The binder covers a mostly helical surface of a bacterial ArsR family transcriptional regulator, where charged side chains mingle with nonpolar ones. It is an antibody Fv, and most of its starting contacts come from the heavy-chain loops.

Target sequence: MNQLINLFKAFSDLNRLRVLAALSQHEELCACQITELLAITPASVSRHMNILISAHLVESRKEGRWVYYRLNRQNKQVNELVNWVMREFENDPAATETKERMAEILQYTPESLCQKQRQTSCSHKK

Starting design: VH: QVQLQQPGAELVKPGASVKLSCKASGYTFTRSLMNWVKQRPGQGLEWIGNVLTGSGVTNYNEKFKNKATLTVDTSSSTAYMQLSSLTSDDSAFYYCVRKGPRSKAYWGQGTLVTVSA VL: EIVMTQAAPSVPVTPGESVSISCRSSKSLLNSSGINMLNWFLQRPGQSPQLLIYRASNRFSGVPDRFSGSGSETAFTLRTSRVEAEDVGVYYCMQLREPPYTFGSGTKLELK

Co-folded model of the target and the binder:
């Protein structure tokens, strides 16, 4: 019962829907690409990704200091639900925005995004 | 409605630098791509470069990479372009152009930079 | 870099005529999704450029329906029917397929 509740809670956020849409269209994305997509702090991105991982919708891997995310496709029933949610999300303008934003973001290397994001996110003194 | 406010004119001396502003409103600034375009009076349009306004990551036309520096201030929703080592060839209109959904383009009114001794 | 060619630097027209403006690219402007990454702009005298047509054939909001865009890959056409005085200006095409993004040299529409 708590697993089902957590699954539906994971879908109940526009930013997490954007992440799921991006990972449905691009097999794997790094944390910095997701940060650029959502335009929020890396800490907030990490929180959203942890919610998706705890709901078994997303899995992660590390390669050196980089974290990569992909959809968890192990459960057929959950996959059918994700596919239905993504079809419904396609009707929202945010889904179109997500697709086009990802096309722009993918023109940059993950290294350049991560490096620049560290400089931008540390502007507390100003 | 998307608005990009640019100052109308800047008069500067040869060899100096100028920092042009583009204040954005009517959309989510940090989820956008801001372009800069040069137009010499009575002439065509040249793409200078762009910036991902969330991170500040830039991409420059090679012709301008030693002339222009693109930055953003997300707290004020403002994009900036600094032009360095000004010469008469730099006298032009400079536009900020937001790339919106489906490759729509939203133009500022432009800043006329005049480089004069 | 993709070279954009507008062969006609100016086109004189009589009010009420239909006119076509051509733009060619040195490389296909189709992206991986099959979309032509080409925009058309009008710059009226004393104004900044304004978007008319995006992605080769889509009319921007508020643009009169006498404007239309057609073409694909390397050859594109902007058509305006029943030219009006407000249509005077310079028409530019721009490729957005890959950096450096490039413009055509412009085609000036002039009333006789």
């Amino acid at each position: 019962m708590n697993q089902l509740i957590n699954l539906f809670k994971a879908f109940s956020d526009l930013n997490r829907l954007r992440v799921l849409a991006a990972l449905s269209q691009h097999e794997e994305l790094c944390a910095c690409q997701i940060t650029e997509l959502l335009a929020i702090t890396p800490a907030s991105v990490s929180r959203h990704m942890n919610i998706l991982i705890s709901a078994h919708l997303v899995e992660s891997r590390k390669e050196g200091r980089w974290v990569y995310y992909r959809l968890n496709r192990q459960n057929k029933q959950v996959n059918e639900l994700v596919n239905w949610v993504m079809r419904e999300f396609e009707n929202d303008p945010a889904a179109t925005e997500t697709k086009e934003r990802m096309a722009e973001i993918l023109q940059y290397t993950p290294e350049s995004l991560c490096q620049k994001q560290r400089q931008t996110s540390c502007s507390h003194k100003k | 409605q998307v608005q990009l406010q640019q100052p109308g004119a800047e008069l500067v001396k040869p060899g100096a630098s100028v920092k042009l502003s583009c204040k954005a409103s009517g959309y989510t600034f940090t989820r956008s791509l801001m372009n800069w375009v040069k137009q010499r009076p009575g002439q065509g349009l040249e793409w200078i470069g762009n910036v991902l306004t969330g991170s500040g990551v830039t991409n420059y036309n090679e012709k301008f990479k030693n002339k222009a520096t693109l930055t953003v201030d997300t707290s004020s929703s403002t994009a900036y372009m600094q032009l360095s080592s000004l010469t008469s060839d730099d006298s032009a209109f400079y536009y900020c152009v937001r790339k919106g959904p489906r490759s729509k383009a939203y133009w500022g009114q432009g800043t006329l930079v005049t480089v004069s001794a | 870099e993709i070279v954009m060619t507008q062969a006609a630097p100016s086109v004189p027209v009589t009010p009420g005529e239909s006119v076509s403006i051509s733009c060619r690219s040195s490389k296909s402007l189709l992206n991986s999704s099959g979309i032509n990454m080409l925009n058309w702009f009008l710059q009226r005298p004393g104004q900044s450029p304004q978007l008319l047509i995006y992605r080769a054939s889509n009319r921007f909001s508020g643009v009169p329906d006498r404007f239309s865009g057609s073409g694909s890959e390397t050859a594109f056409t902007l058509r305006t029917s029943r030219v009006e005085a407000e249509d005077v200006g310079v028409y530019y095409c721009m490729q957005l397929r890959e950096p450096p993004y490039t413009f055509g040299s412009g085609t000036k529409l002039e009333l006789k």

Every structure and outcome here is computed, and none is measured. H: and L: mark the binder's heavy and light chains, target residues have no prefix, and numbering runs sequentially along each chain. Each step mutates the running best, initially the starting design, and is compared with it.

Q: Is the H:Gly54→Phe variant predicted to strengthen or weaken binding?

A: It is predicted to strengthen it greatly, and becomes the running best. Glycine in CDR-H2 only grazes Glu36, whereas phenylalanine rests against Thr35, Glu36, Ala39 and Ile40. The ring probably covers nonpolar surface that glycine leaves exposed. H:Arg31 also gains a hydrogen bond to the Leu37 backbone.

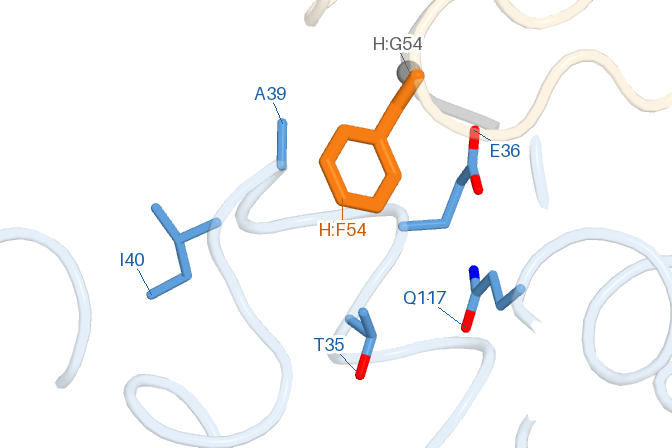
H:Gly54→Phe near Thr35, Glu36, Ala39 and Ile40, with the old side chain gray, the new one orange and target residues blue. These views use one predicted model apiece and draw its polar contacts as dashes; the text counts only contacts that most of the models share.

Q: How would H:Lys99→Tyr change engagement with the target?

A: It weakens modelled engagement, so lysine stays. This CDR-H3 lysine lies against Glu104 and forms a salt bridge with it, while tyrosine finds no lasting contact. A neutral ring apparently cannot replace the charge pair.

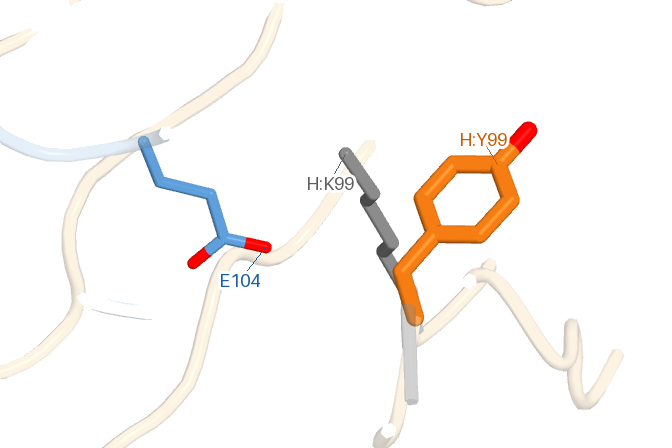
H:Lys99→Tyr beside Glu104.

Q: True or false: with H:Thr30→Val and H:Val57→Ile, the binder is predicted to bind less well than the running best.

A: False; predicted binding improves, and both mutations carry forward. In CDR-H1, threonine skims Ala39 and Arg101, while valine settles against Ala39. In CDR-H2, isoleucine keeps valine's partners: Tyr108, Ser112, Leu113 and Lys116. H:Arg31 gains packing on Ala39 but loses hydrogen bonds to the Leu37 and Leu38 backbones, and H:Asn50 loses one to Tyr108. Better nonpolar packing may outweigh those losses, though this step cannot divide the credit.

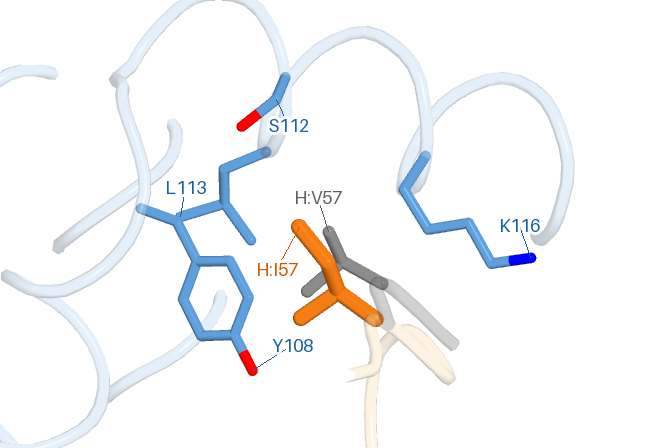
H:Val57→Ile among Tyr108, Ser112, Leu113 and Lys116.

Q: How does H:Arg31→Glu change predicted affinity?

A: It lowers it sharply, and arginine stays. This CDR-H1 arginine sits near the like-charged Arg18, but also touches Ala39 and forms a salt bridge with Glu97. Glutamate pairs with Arg18 and gives up both contacts. New contacts from H:Val30 to Arg101, H:Ser75 to Lys125 and H:Pro101 to Glu97 do not compensate. Relieving an apparent repulsion seems to cost more than it returns.

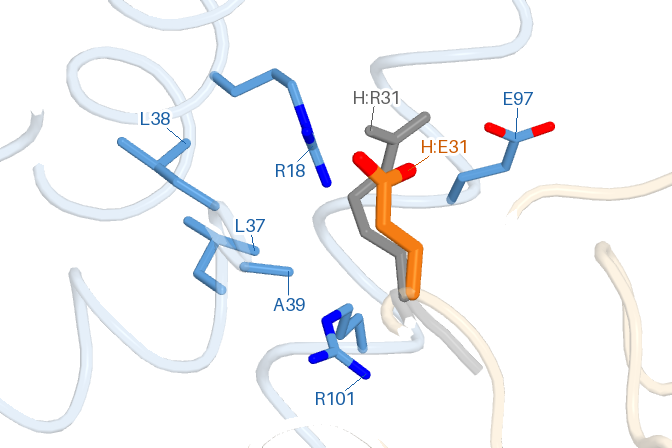
H:Arg31→Glu near Arg18, Ala39 and Glu97.

Q: If H:Ile57→Lys were the only difference from the running best, would predicted binding remain the same?

A: No, it would decrease greatly, so isoleucine stays. Lysine still reaches Tyr108 and Lys116 but lets go of Ser112 and Leu113, and H:Leu52 loses Ile105. A positive charge probably sits poorly on this partly nonpolar patch, especially beside Lys116.

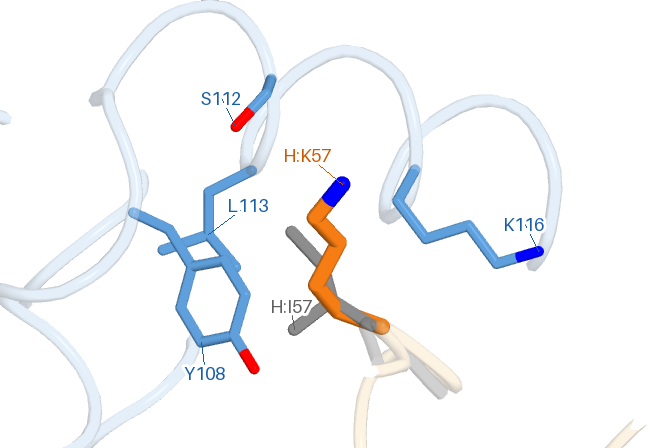
H:Ile57→Lys among Tyr108, Ser112, Leu113 and Lys116.

Q: Are H:Thr58→Ser and H:Pro101→Val together predicted to strengthen or weaken binding?

A: They are predicted to strengthen it, and both enter the running best. Position 58 in CDR-H2 only brushes Tyr108 with either residue. In CDR-H3, proline hardly reaches Glu100, while valine nestles against Thr96 and Glu97. That added packing is a plausible explanation, but neither mutation is tested alone.

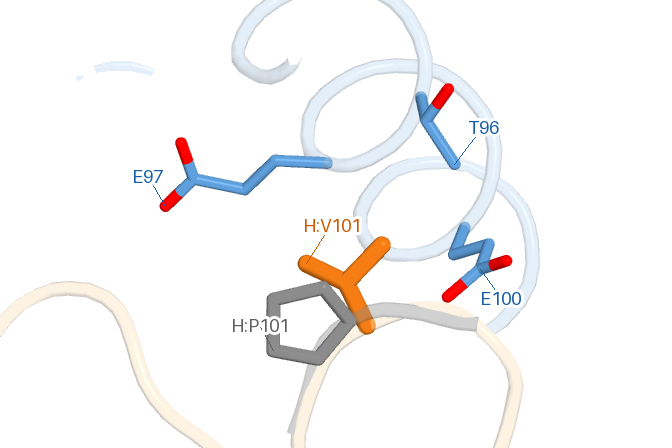
H:Pro101→Val near Thr96, Glu97 and Glu100.

Q: How would H:Ser55→Gly with H:Gly56→Arg change engagement?

A: Modelled engagement becomes much weaker, and the pair is dropped. Serine in CDR-H2 hydrogen-bonds to Glu36 through both side chain and backbone, and to Thr120 through its backbone. Glycine retains only the backbone bond to Glu36. Arginine at 56 leans on Thr120, where the original glycine just skirts Lys116. H:Leu52 also loses Ile105, and H:Asn59 loses its backbone bond to Tyr108. The missing hydroxyl, the added bulk or both may unsettle the loop.

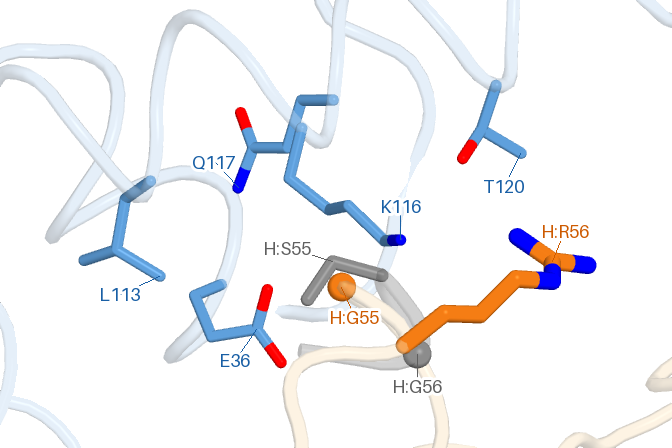
H:Ser55→Gly and H:Gly56→Arg near Glu36, Lys116 and Thr120.

Q: True or false: with H:Arg31→Glu and H:Ile57→Val, predicted binding falls below that of the running best.

A: True, by a wide margin, and neither is kept. Arginine's packing on Leu38 and Ala39 and its bridge to Glu97 give way to glancing contacts, this time without a bridge to Arg18. Valine keeps isoleucine's partners. Elsewhere, H:Val30 bonds to Arg101, H:Asn50 bonds to Tyr108 and H:Lys99 packs against Glu104, while H:Asn59 loses its backbone bond. Glutamate's earlier showing makes it the likelier main cause.

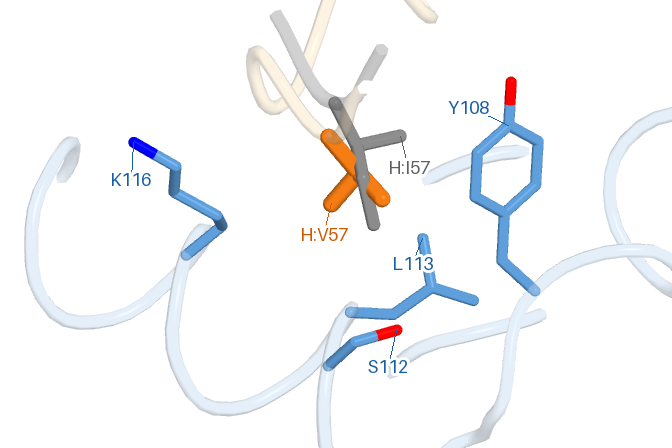
H:Ile57→Val among Tyr108, Ser112, Leu113 and Lys116.

Q: What does H:Val30→Trp do to predicted affinity?

A: It lowers it, so valine remains. Both side chains rest on Ala39, and the much larger tryptophan finds no additional partner. The contacts do not explain the decline, although the ring may be awkward to accommodate.

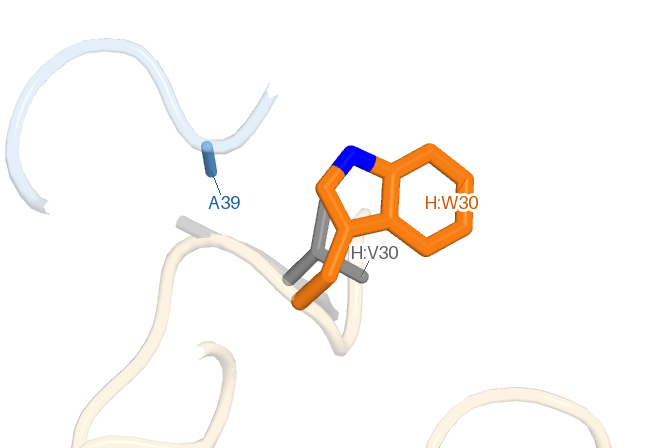
H:Val30→Trp beside Ala39.

Q: If H:Phe54→Leu and H:Ser55→Val were the only differences from the running best, would predicted binding remain the same?

A: No, it would fall steeply, and both are discarded. The variant has no reliable modelled placement, so its contacts cannot be read. The mutations remove the ring covering Thr35, Glu36, Ala39 and Ile40, along with the hydroxyl that bonds to Glu36. Either loss could matter.

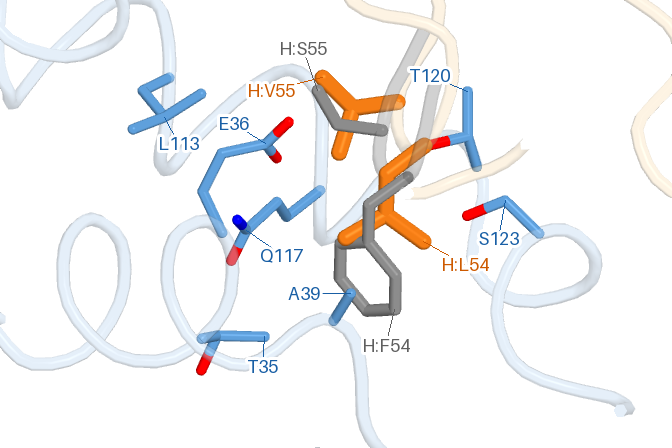
H:Phe54→Leu and H:Ser55→Val with Thr35, Glu36, Ala39 and Thr120.

Q: Is the variant with H:Gly56→Asp and H:Ser58→Asn predicted to bind more strongly or more weakly?

A: Much more weakly, by prediction, so the running best stands. Like glycine, aspartate only skims Lys116, forming no salt bridge, and it also grazes Thr120. Asparagine brushes Tyr108 as serine does. H:Asn59 loses its backbone bond to Tyr108. These small shifts explain little; perhaps the loop needs a backbone shape that glycine adopts most easily.

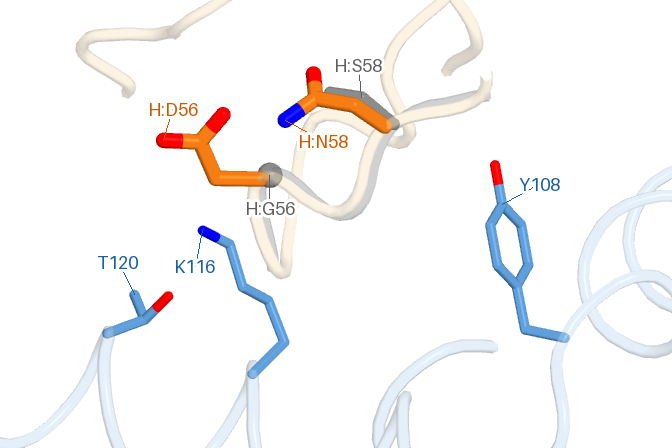
H:Gly56→Asp and H:Ser58→Asn near Tyr108, Lys116 and Thr120.

Q: How would H:Arg31→Phe with H:Leu33→Met change engagement?

A: Modelled engagement weakens, and neither carries forward. Phenylalanine keeps Ala39 and adds a backbone bond to Arg101, but surrenders Leu38 and the Glu97 salt bridge. Methionine in CDR-H1 lies against Glu104 just as leucine does, and H:Asn59 again loses its backbone bond. The missing charge pair may be responsible, though the mutations are not separated.

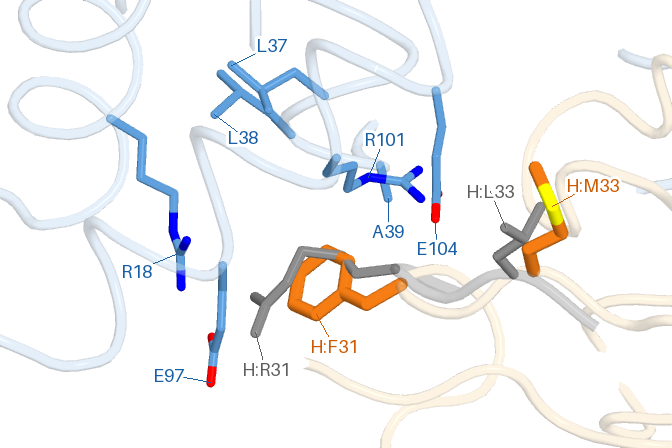
H:Arg31→Phe and H:Leu33→Met near Leu38, Ala39, Glu97, Arg101 and Glu104.

Q: True or false: with H:Asn59→Asp, the binder is expected to bind less well than the running best.

A: False; it is expected to bind about as well, and asparagine stays. At this CDR-H2 position, aspartate gives up a hydrogen bond to Gln107 and packing on Tyr108, but preserves the backbone bond to Tyr108. The amide's own contacts therefore seem to contribute little.

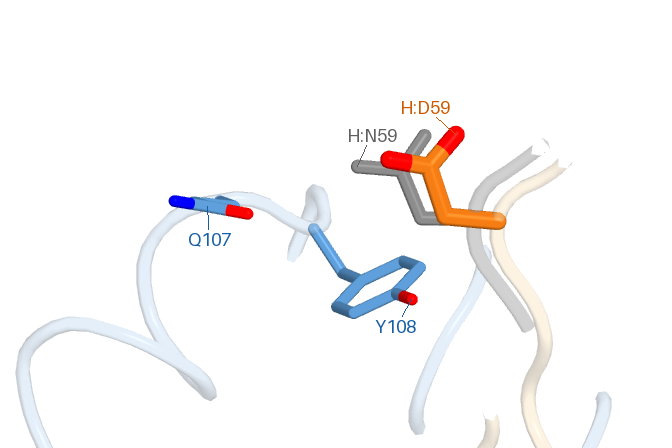
H:Asn59→Asp beside Gln107 and Tyr108.

Q: How does H:Ile57→Val alone change predicted affinity?

A: It lowers it, so isoleucine is retained. Valine holds Tyr108, Leu113 and Lys116 but loses Ser112. H:Asn50 gains a hydrogen bond to Tyr108 as H:Asn59 loses its own. This isolated reversal suggests that isoleucine's extra carbon improves the fit and contributed to the earlier paired gain.

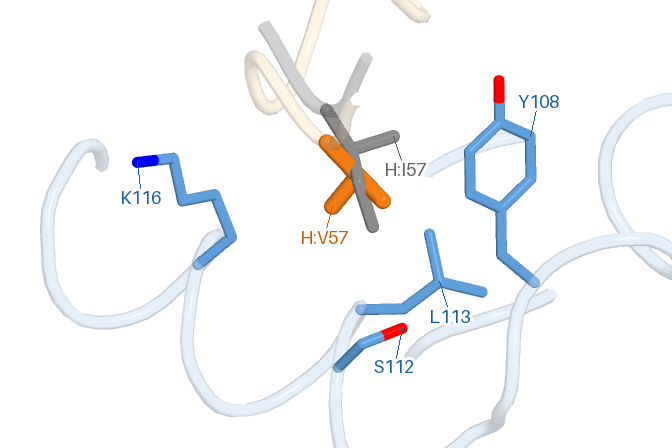
H:Ile57→Val among Tyr108, Ser112, Leu113 and Lys116.

Q: If H:Arg31→Gln and H:Ile57→Phe were introduced together, would predicted binding remain the same?

A: No, it would drop greatly, and both are set aside. No dependable binding arrangement emerges. Glutamine lacks the charge that pairs with Glu97, and phenylalanine may be too bulky for isoleucine's place by Tyr108 and Leu113, but their shares are unknown.

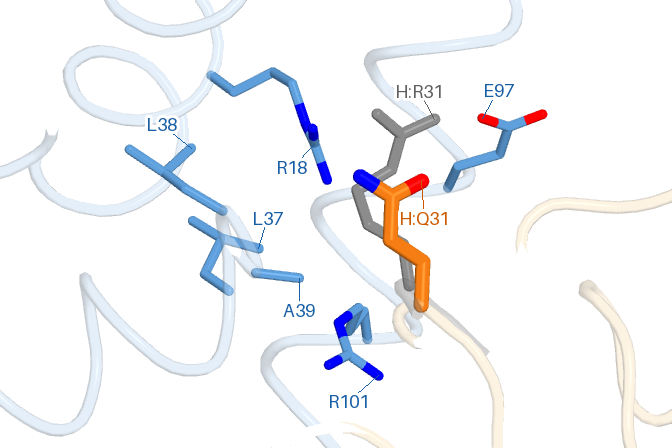
H:Arg31→Gln near Arg18, Leu38, Ala39 and Glu97.

Q: Are H:Arg31→Glu and H:Leu52→Glu together predicted to strengthen or weaken binding?

A: They are predicted to weaken it severely, leaving the running best unchanged. Again the binder's placement is too uncertain to assign contacts. Leucine in CDR-H2 lies against Glu36, Ile105 and Tyr108, so glutamate would bring charge to nonpolar neighbors and another acid. Yet H:Arg31→Glu is already costly alone, so the effect of position 52 is unresolved.

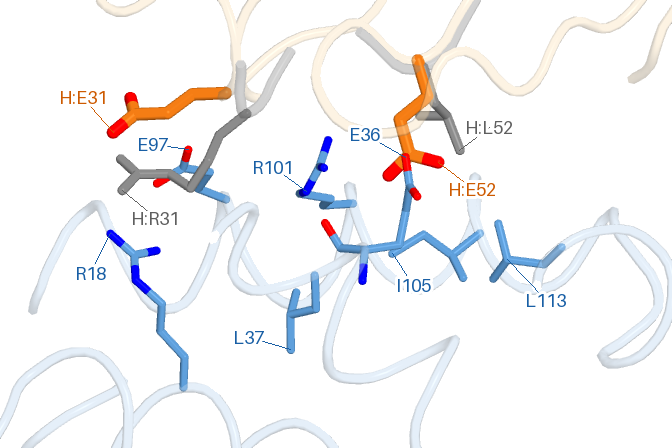
H:Leu52→Glu and H:Arg31→Glu, overlaid on the earlier design's pose, near Arg18, Glu36, Glu97 and Ile105.

The overall best carries H:Thr30→Val, H:Gly54→Phe, H:Val57→Ile, H:Thr58→Ser and H:Pro101→Val. Its interface is confidently modelled, and it is predicted to bind far better than the start.

Final design: VH: QVQLQQPGAELVKPGASVKLSCKASGYTFVRSLMNWVKQRPGQGLEWIGNVLTFSGISNYNEKFKNKATLTVDTSSSTAYMQLSSLTSDDSAFYYCVRKGVRSKAYWGQGTLVTVSA VL: EIVMTQAAPSVPVTPGESVSISCRSSKSLLNSSGINMLNWFLQRPGQSPQLLIYRASNRFSGVPDRFSGSGSETAFTLRTSRVEAEDVGVYYCMQLREPPYTFGSGTKLELK

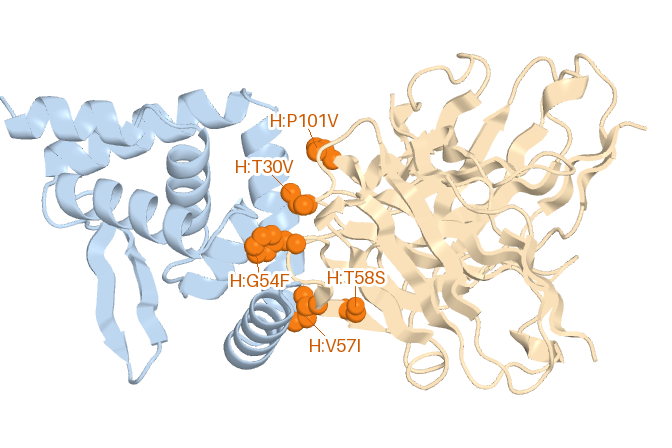
The whole final complex, with the target pale blue, the binder pale orange and side chains that differ from the start as orange spheres.

The predictions favor well-fitted nonpolar side chains in CDR-H2. The clearest cases are an aromatic ring at H:54, covering Thr35, Glu36, Ala39 and Ile40, and isoleucine at H:57, against Tyr108, Ser112, Leu113 and Lys116. H:Leu52 packs nearby. Compact valines suit H:30 by Ala39 and H:101 by Thr96 and Glu97, though each arrives with another mutation.

They also favor positive charges facing the target's glutamates: H:Arg31 with Glu97, despite nearby Arg18, and H:Lys99 with Glu104. L:Arg55 pairs with Glu100 but is never varied. H:Ser55, bonded to Glu36, and H:Gly56 look worth preserving on the evidence of paired mutations, while H:59 tolerates aspartate.

The predictions argue against glutamate at H:31, tyrosine at H:99, lysine or the shorter valine at H:57, and tryptophan at H:30. This surface appears to want closely fitted nonpolar groups with its existing salt bridges left intact.